A binder for this site had to solve a mixed chemical problem: covering aromatic and aliphatic side chains, many of them on strands, while accommodating the aspartates and other polar groups scattered among them. The target was a DUF2314 domain-containing protein from Reichenbachiellaceae, possibly a single domain of it, and the binder was an antibody Fv. Binding was never measured; every structure and effect here came from a prediction model.

Target sequence: MPKFLRLYNMYSSDSTWTFYVKYGFENSETTEHMWVNLLQTEPSFLGILDNIPQVVTHVSYLDTIEFSSNAVEDFIVYHGDTLIMGDYLTVAHELLNN

Starting Fv: VH: QVQLVQSGAEVKKPGSSVKVSCKASGGSFSRSATIWVRQAPGQGLEWMGRIALIFDDTNYAQKFQGRVTITADKSTTTAYMELSSLRSEDTAVYYCARSLGGLYSVLAADWGQGTLVTVSS VL: DIQMTQSPSTLSASVGDRVTITCRASQSINKNLAWYQQKPGKAPKLLIYKTSTLQSGVPSRFSGSGSGTEFTLTISSLQPDDFATYYCQQYSSYPPTFGQGTKLEIK

Modelled complex:
Amino acid sequence: MPKFLRLYNMYSSDSTWTFYVKYGFENSETTEHMWVNLLQTEPSFLGILDNIPQVVTHVSYLDTIEFSSNAVEDFIVYHGDTLIMGDYLTVAHELLNN
Amino acid sequence: QVQLVQSGAEVKKPGSSVKVSCKASGGSFSRSATIWVRQAPGQGLEWMGRIALIFDDTNYAQKFQGRVTITADKSTTTAYMELSSLRSEDTAVYYCARSLGGLYSVLAADWGQGTLVTVSS
Amino acid sequence: DIQMTQSPSTLSASVGDRVTITCRASQSINKNLAWYQQKPGKAPKLLIYKTSTLQSGVPSRFSGSGSGTEFTLTISSLQPDDFATYYCQQYSSYPPTFGQGTKLEIK
Repeated sequence: MPKFLRLYNMYSSDSTWTFYVKYGFENSETTEHMWVNLLQTEPSFLGILDNIPQVVTHVSYLDTIEFSSNAVEDFIVYHGDTLIMGDYLTVAHELLNN
Repeated sequence: QVQLVQSGAEVKKPGSSVKVSCKASGGSFSRSATIWVRQAPGQGLEWMGRIALIFDDTNYAQKFQGRVTITADKSTTTAYMELSSLRSEDTAVYYCARSLGGLYSVLAADWGQGTLVTVSS
Repeated sequence: DIQMTQSPSTLSASVGDRVTITCRASQSINKNLAWYQQKPGKAPKLLIYKTSTLQSGVPSRFSGSGSGTEFTLTISSLQPDDFATYYCQQYSSYPPTFGQGTKLEIK
């Protein structure tokens, strides 16, 4: 989280940088983890849902979602096409396969 | 800006396979999705599937599950769609498309020129 | 799969007319609907997504409305360039299915 927020605060106004967070969307029975394209962190996290839900029904692809940083469990940061920060397994696969 | 160039037309026999390529230039390849849509002659559009390149995450329409394989090569910025066990009703123009923003988009914003695949005996 | 049904299948109209094309979903798709335009021999072009949001470069004479199961595409003053086939597409669930198309013919 702290490294992600430093990058966001540094580069969020630069459109060549792209920020995603993985957020757990809950219904009465389960949690569906989906990616959100982050638009702001203050006063609360605001972003655009980047997945089609397969379980939950209260949100839709491309919805603007307001949420708490407490429920964020993972991050992706791109600069252009370059993965800067993300799932370590994904980064390792890219390095090994490229 | 985004340009998608597909491989050329193909004539195939029933029971064979076809692999169509889609070379992308411009825009972001790695943080996008490539979508495949087909159109039989005189017919409407049919969504086949997509690959979200961030995790090589695929989703196929159930109709094509088990016959379609969508892949991508990030080093050549090329996506591929392979359809096996071809039948005459698979005769169609096959389009690739680049998603409307985002990692997992299913909305086709930029389209390739299409590839005619003819399946005949 | 969610079925999308368009009406009419073919529409004849004159330049300057206001035309409306309807798309119905077999179950609620909220506002998760897109419209595409396709001219003969060309790839489709995205016009509208999220029911009413115009894609960049799309003329303002195009508009979309609806929610739930019933949606419309409206062209407020038909131009010669609008002669084409129009498709709706739902993206509420996988697979994001298309309607069968509406061919708009100019008289």

Binder residues carry H: or L: for the heavy or light chain, target residues have no prefix, and numbering runs sequentially along each chain. Every step was compared with the template, the best design up to that point.

Step 1 combined H:F29->Y in CDR-H1 with H:I54->H in CDR-H2. The phenylalanine had made a backbone hydrogen bond to D81, and the isoleucine had rested on the strand residues I76 and Y78. Predicted affinity increased, and this design became the template. H:Y29 kept the backbone bond, while H:H54 retained the packing, reached L83 and hydrogen-bonded to Y78. Nearby, H:S30 settled against Y78 and H:L103 against W35, although H:S28 lost its bond to D81. A ring able both to pack and to hydrogen-bond plausibly suited this patch, but neither mutation was tested alone.

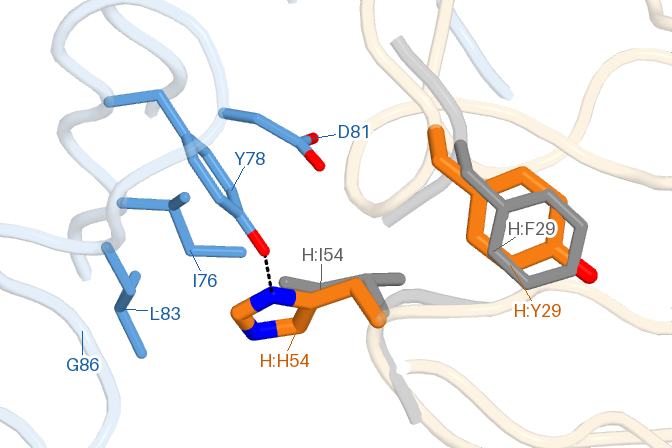
H:I54->H and H:F29->Y near I76, Y78, D81 and L83, with old side chains in gray, new ones in orange and target residues in blue. Each close-up shows one of several predicted models, with close polar atoms joined by dashes; the description keeps to bonds found in a majority of the models.

Step 2 introduced H:S30->R and H:H54->R. The serine had touched Y78 and bonded to D81 through its backbone; the histidine had lain against I76, Y78 and L83. The pair underperformed in silico and was dropped. H:R30 kept the backbone bond and leaned on D81, and H:R54 formed a salt bridge with D87, but both left Y78, and the contacts with I76 and L83 went too. An exposed ion pair was probably poor compensation for that packing.

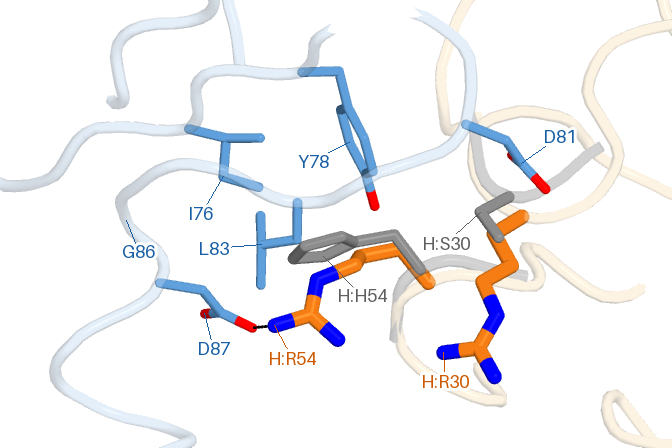
H:H54->R and H:S30->R with I76, Y78, D81, L83 and D87.

Step 3 made a single mutation in CDR-L3, L:Y91->Q, where the tyrosine had packed against the loop residue Y61. The design was predicted to bind more tightly and replaced the template. Glutamine still touched Y61, and H:V106 now packed on that residue and made a backbone hydrogen bond to it. The bond to S60 passed from L:N32 to L:N30, and L:Y49 left L62. The slimmer side chain may have given CDR-H3 room to close on Y61.

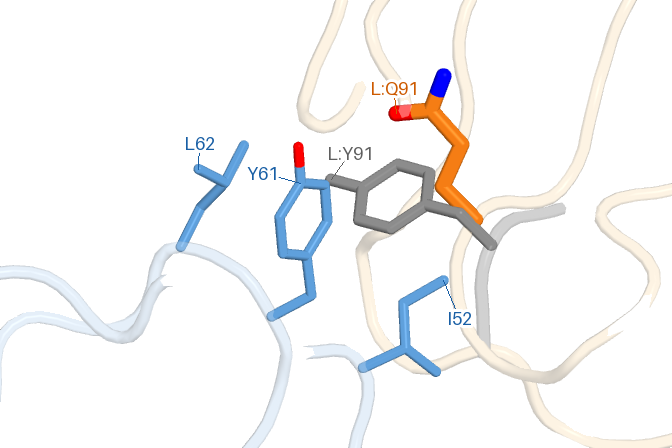
L:Y91->Q beside I52, Y61 and L62.

In step 4, H:Y29->F restored the original residue, and H:G101->E added a side chain in CDR-H3. The tyrosine had held a backbone bond to D81, whereas the glycine had only grazed D50. By the model, the result was more likely to bind, so both mutations were carried forward. H:F29 merely brushed D81, and H:E101 had little contact with T18 and Y20, but H:L103 gained packing on I76. A subtle repositioning of CDR-H3 was possible; the mutated residues' own contacts did not explain the gain.

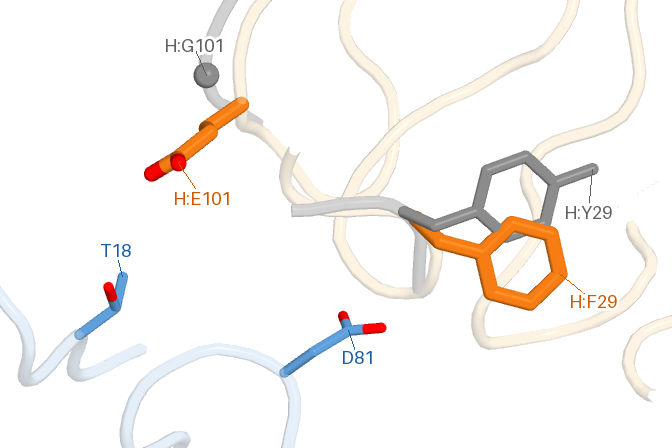
H:G101->E and H:Y29->F with T18 and D81.

Step 5 tested H:L103->D. This CDR-H3 leucine had nestled among Y20, W35 and I76, with its backbone bonded to D50. Predicted affinity decreased sharply, and the leucine stayed. The aspartate lay against N37 and I48 instead, and the binder shifted, pulling H:H54 away from I76, Y78 and L83. Burying a carboxylate among nonpolar groups costs hydration, and nearby D50 could have added repulsion. The leucine appeared to anchor the whole pose.

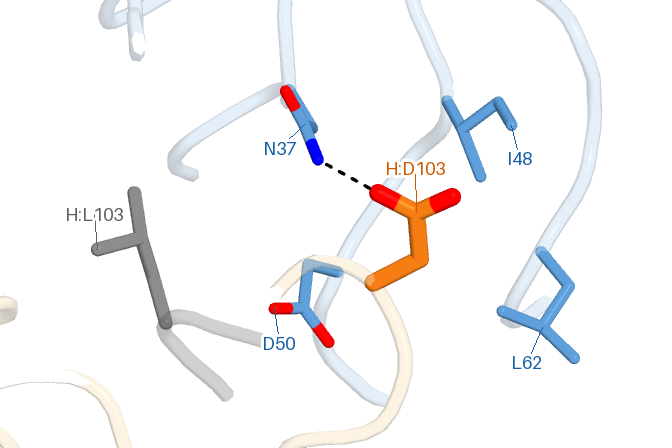
H:L103->D with N37, I48, D50 and L62, the old binder overlaid on the new pose.

Step 6 paired H:L107->I in CDR-H3 with L:Y94->F in CDR-L3. The leucine had covered Y61 and L62, and the tyrosine I52 and Q54. Together the mutations were predicted to be harmless, with no gain to justify a new template. H:I107 held only Y61, L:F94 kept the tyrosine's partners, and H:R31 lost a hydrogen bond to T18. The ring at L:94 seemed to pack adequately without its hydroxyl.

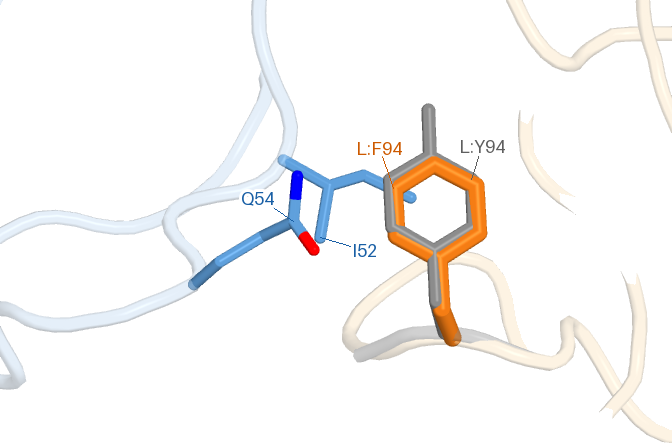
L:Y94->F next to I52 and Q54.

Step 7 brought L:N30->S in CDR-L1 together with L:S92->N in CDR-L3. The asparagine had hydrogen-bonded to S60, and the serine had skimmed I52 and P53. Predicted affinity was essentially unchanged, as was the template. L:S30 lost the bond, L:N92 remained on the fringe, and H:L107 slipped off Y61. These small polar residues probably contributed little at the rim.

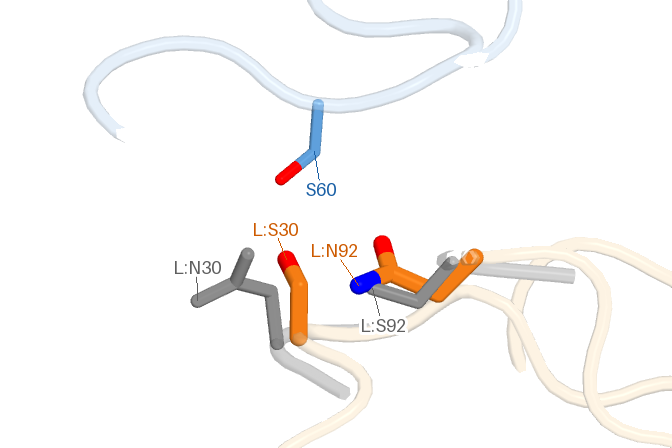
L:S92->N and L:N30->S near S60.

Step 8 combined H:R31->K in CDR-H1 with L:Y94->F. The arginine had packed on Y78 and bonded to T18 and the backbone of G80; the tyrosine had lain on I52 and Q54. The design performed on a par with the template in silico and was not adopted. Both replacements reproduced those contacts. Like arginine, lysine offers a long aliphatic stem ending in a hydrogen-bond donor, which apparently sufficed.

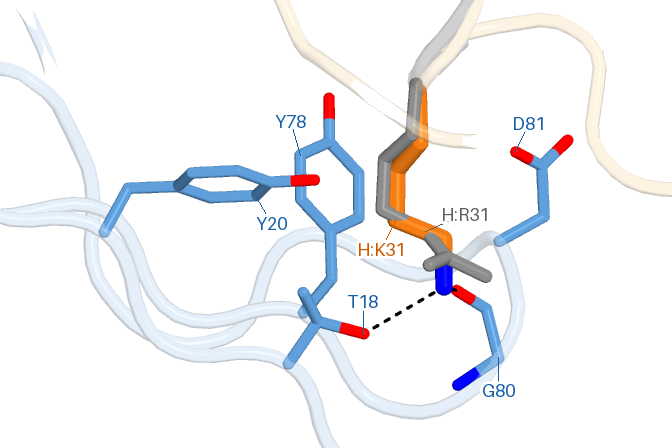
H:R31->K among T18, Y20, Y78, G80 and D81.

Step 9 tried H:G102->R at a CDR-H3 glycine that had made only glancing contact with Y20 and D50. The variant was predicted to bind more weakly and was set aside. Arginine pressed against D50 and L62 without forming a salt bridge. Meanwhile H:L103 left I76, H:Y104 lost its backbone bond to D50, and H:L107 left Y61. The loop may have needed glycine's small size or backbone freedom to seat its neighbors.

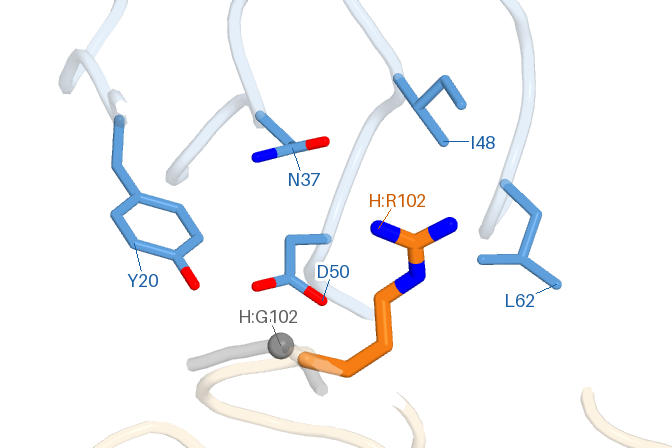
H:G102->R with Y20, N37, I48, D50 and L62.

Step 10 joined H:F29->Y to H:G102->D. The phenylalanine had been in marginal contact with D81, and the glycine with Y20 and D50. This combination was predicted to be very harmful, so the template stood. H:Y29 regained its backbone bond to D81, and H:D102 bonded to N37 but sat close to the like-charged D50. Again H:L103 lost I76 and H:L107 lost Y61. Because earlier templates had carried H:Y29, the aspartate was the likelier cause. Similar disruption by opposite charges suggested a problem of fit at H:102, here compounded by repulsion.

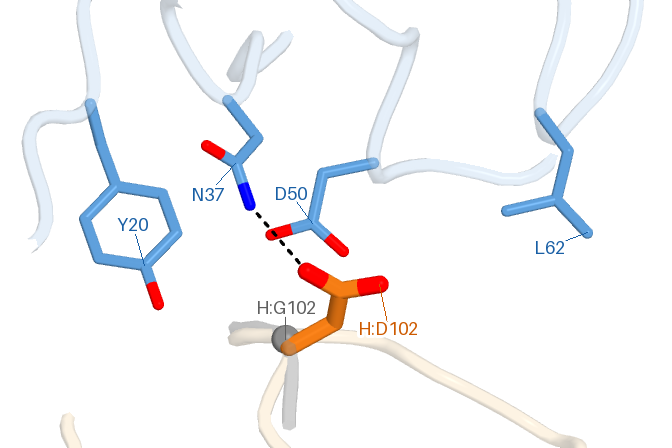
H:G102->D with Y20, N37, D50 and L62.

Step 11 made H:Y104->N in CDR-H3 and L:S93->W in CDR-L3. The tyrosine had packed on W35 and N51 and made a backbone bond to D50, while the serine had scarcely reached I52. The model judged the variant less likely to bind, and it was discarded. H:N104 kept the backbone bond, added a bond to the backbone of D50 and still touched N51, but both it and H:L103 lost W35. L:W93 only grazed I52 and T57. Losing aromatic packing was a plausible cause, though the tryptophan could also have contributed.

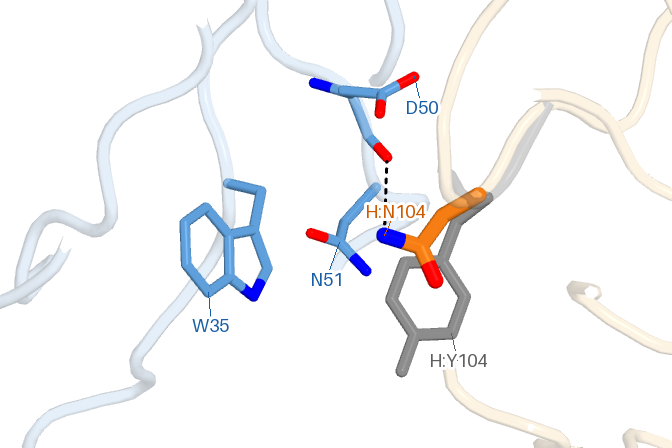
H:Y104->N beside W35, D50 and N51.

Step 12 consisted of H:S105->T in CDR-H3 and L:K50->R in CDR-L2. The serine had hydrogen-bonded to Y61. The lysine had packed on L62, bonded to its backbone and formed a salt bridge with D63. Predicted affinity fell, and neither mutation was kept. H:T105 touched Y61 without the hydrogen bond, L:R50 kept the salt bridge but bonded to the backbone of Y61, and H:L107 came off Y61. Either larger side chain might have crowded this loop.

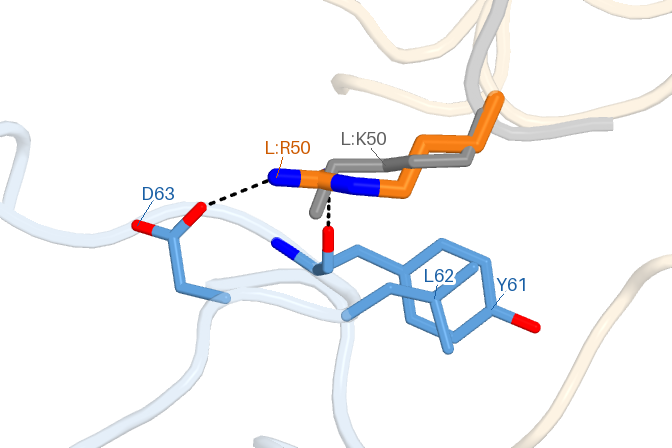
L:K50->R with Y61, L62 and D63.

Step 13 combined H:L103->F, at the leucine contacting Y20, W35, I76 and D50, with L:K50->D, at the lysine engaging L62 and D63. The design was predicted to bind about as tightly as the template, which was retained. Phenylalanine kept Y20, I76 and the backbone bond to D50, trading W35 for Y78. H:Y104 also left W35, and H:E101 gained a bond to Y20. L:D50 merely packed on L62. Unless the mutations offset each other, H:103 accepted another large hydrophobe and the salt bridge was dispensable.

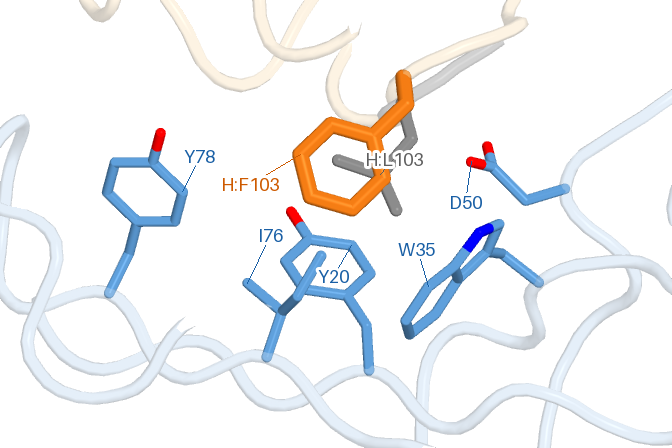
H:L103->F among Y20, W35, D50, I76 and Y78.

Step 14 examined L:N30->S alone, replacing the asparagine that had bonded to S60. The mutation was predicted to be neutral and was not carried forward. Serine made only faint contact with S60. As step 7 had suggested, this hydrogen bond seemed worth little, perhaps because water could replace it.

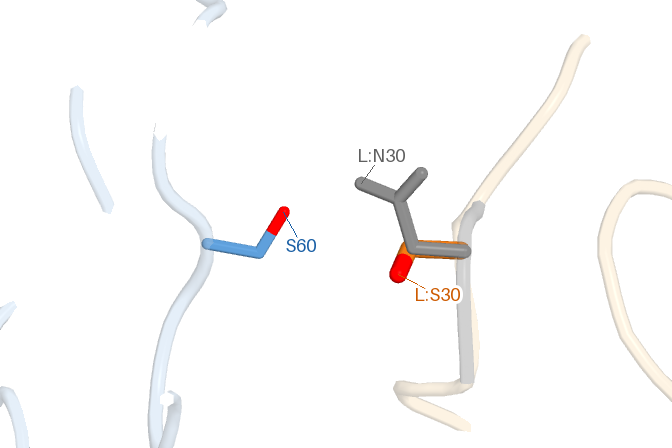
L:N30->S next to S60.

Step 15 paired H:S28->A in CDR-H1 with L:K50->S. The serine had hardly touched D81, and the lysine had held L62 and D63. Predicted affinity stayed about level, leaving the template in place. H:A28 packed on D81, while L:S50 lost the salt bridge and the hydrogen bond and only brushed L62. This was further evidence, again from a pair, that the lysine's charge mattered little.

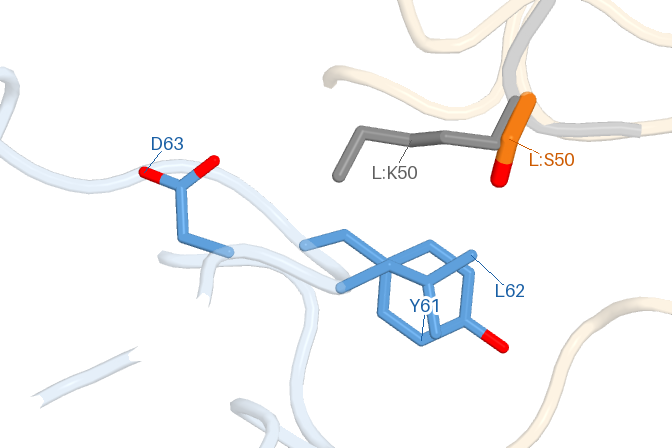
L:K50->S with Y61, L62 and D63.

The best design overall came from step 4. It differed from the start by H:I54->H, H:G101->E and L:Y91->Q, far outperformed it in silico, and had a confidently predicted interface.

Final Fv: VH: QVQLVQSGAEVKKPGSSVKVSCKASGGSFSRSATIWVRQAPGQGLEWMGRIALHFDDTNYAQKFQGRVTITADKSTTTAYMELSSLRSEDTAVYYCARSLEGLYSVLAADWGQGTLVTVSS VL: DIQMTQSPSTLSASVGDRVTITCRASQSINKNLAWYQQKPGKAPKLLIYKTSTLQSGVPSRFSGSGSGTEFTLTISSLQPDDFATYYCQQQSSYPPTFGQGTKLEIK

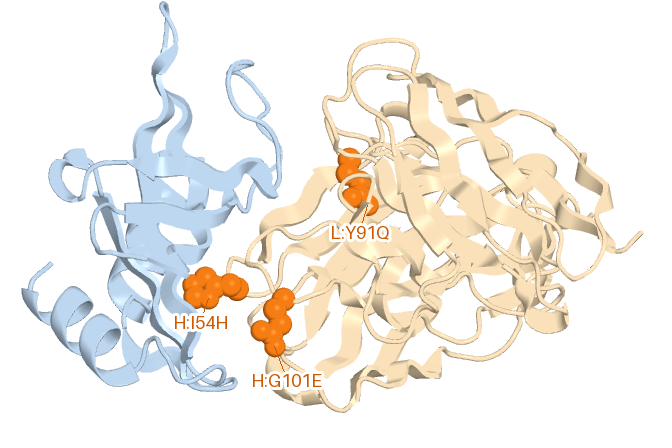
The final complex, with the target in pale blue, the binder in pale orange and side chains that differ from the start as orange spheres.

The predictions favored a binder that covered the nonpolar strand surface. That meant a large hydrophobe, leucine or phenylalanine, at H:103 against Y20 and I76, and a residue that could both pack and hydrogen-bond at H:54, where histidine met I76, Y78 and L83. H:F55 and H:Y104 supplied aromatic cover for W35, and either arginine or lysine at H:31 spanned Y78. Around Y61, the model preferred glutamine to tyrosine at L:91, alongside the small hydroxyl of H:S105 and the aliphatic H:V106 and H:L107. Either aromatic residue tried at L:94 served for I52.

The predictions also favored keeping glycine at H:102 and avoiding carboxylates at H:102 and H:103, close to D50. Glutamate at H:101 belonged to the best design, though its own contribution was unresolved. Polar contacts with S60 and D63 appeared optional, and a salt bridge to D87 did not appear worth giving up the packing around Y78.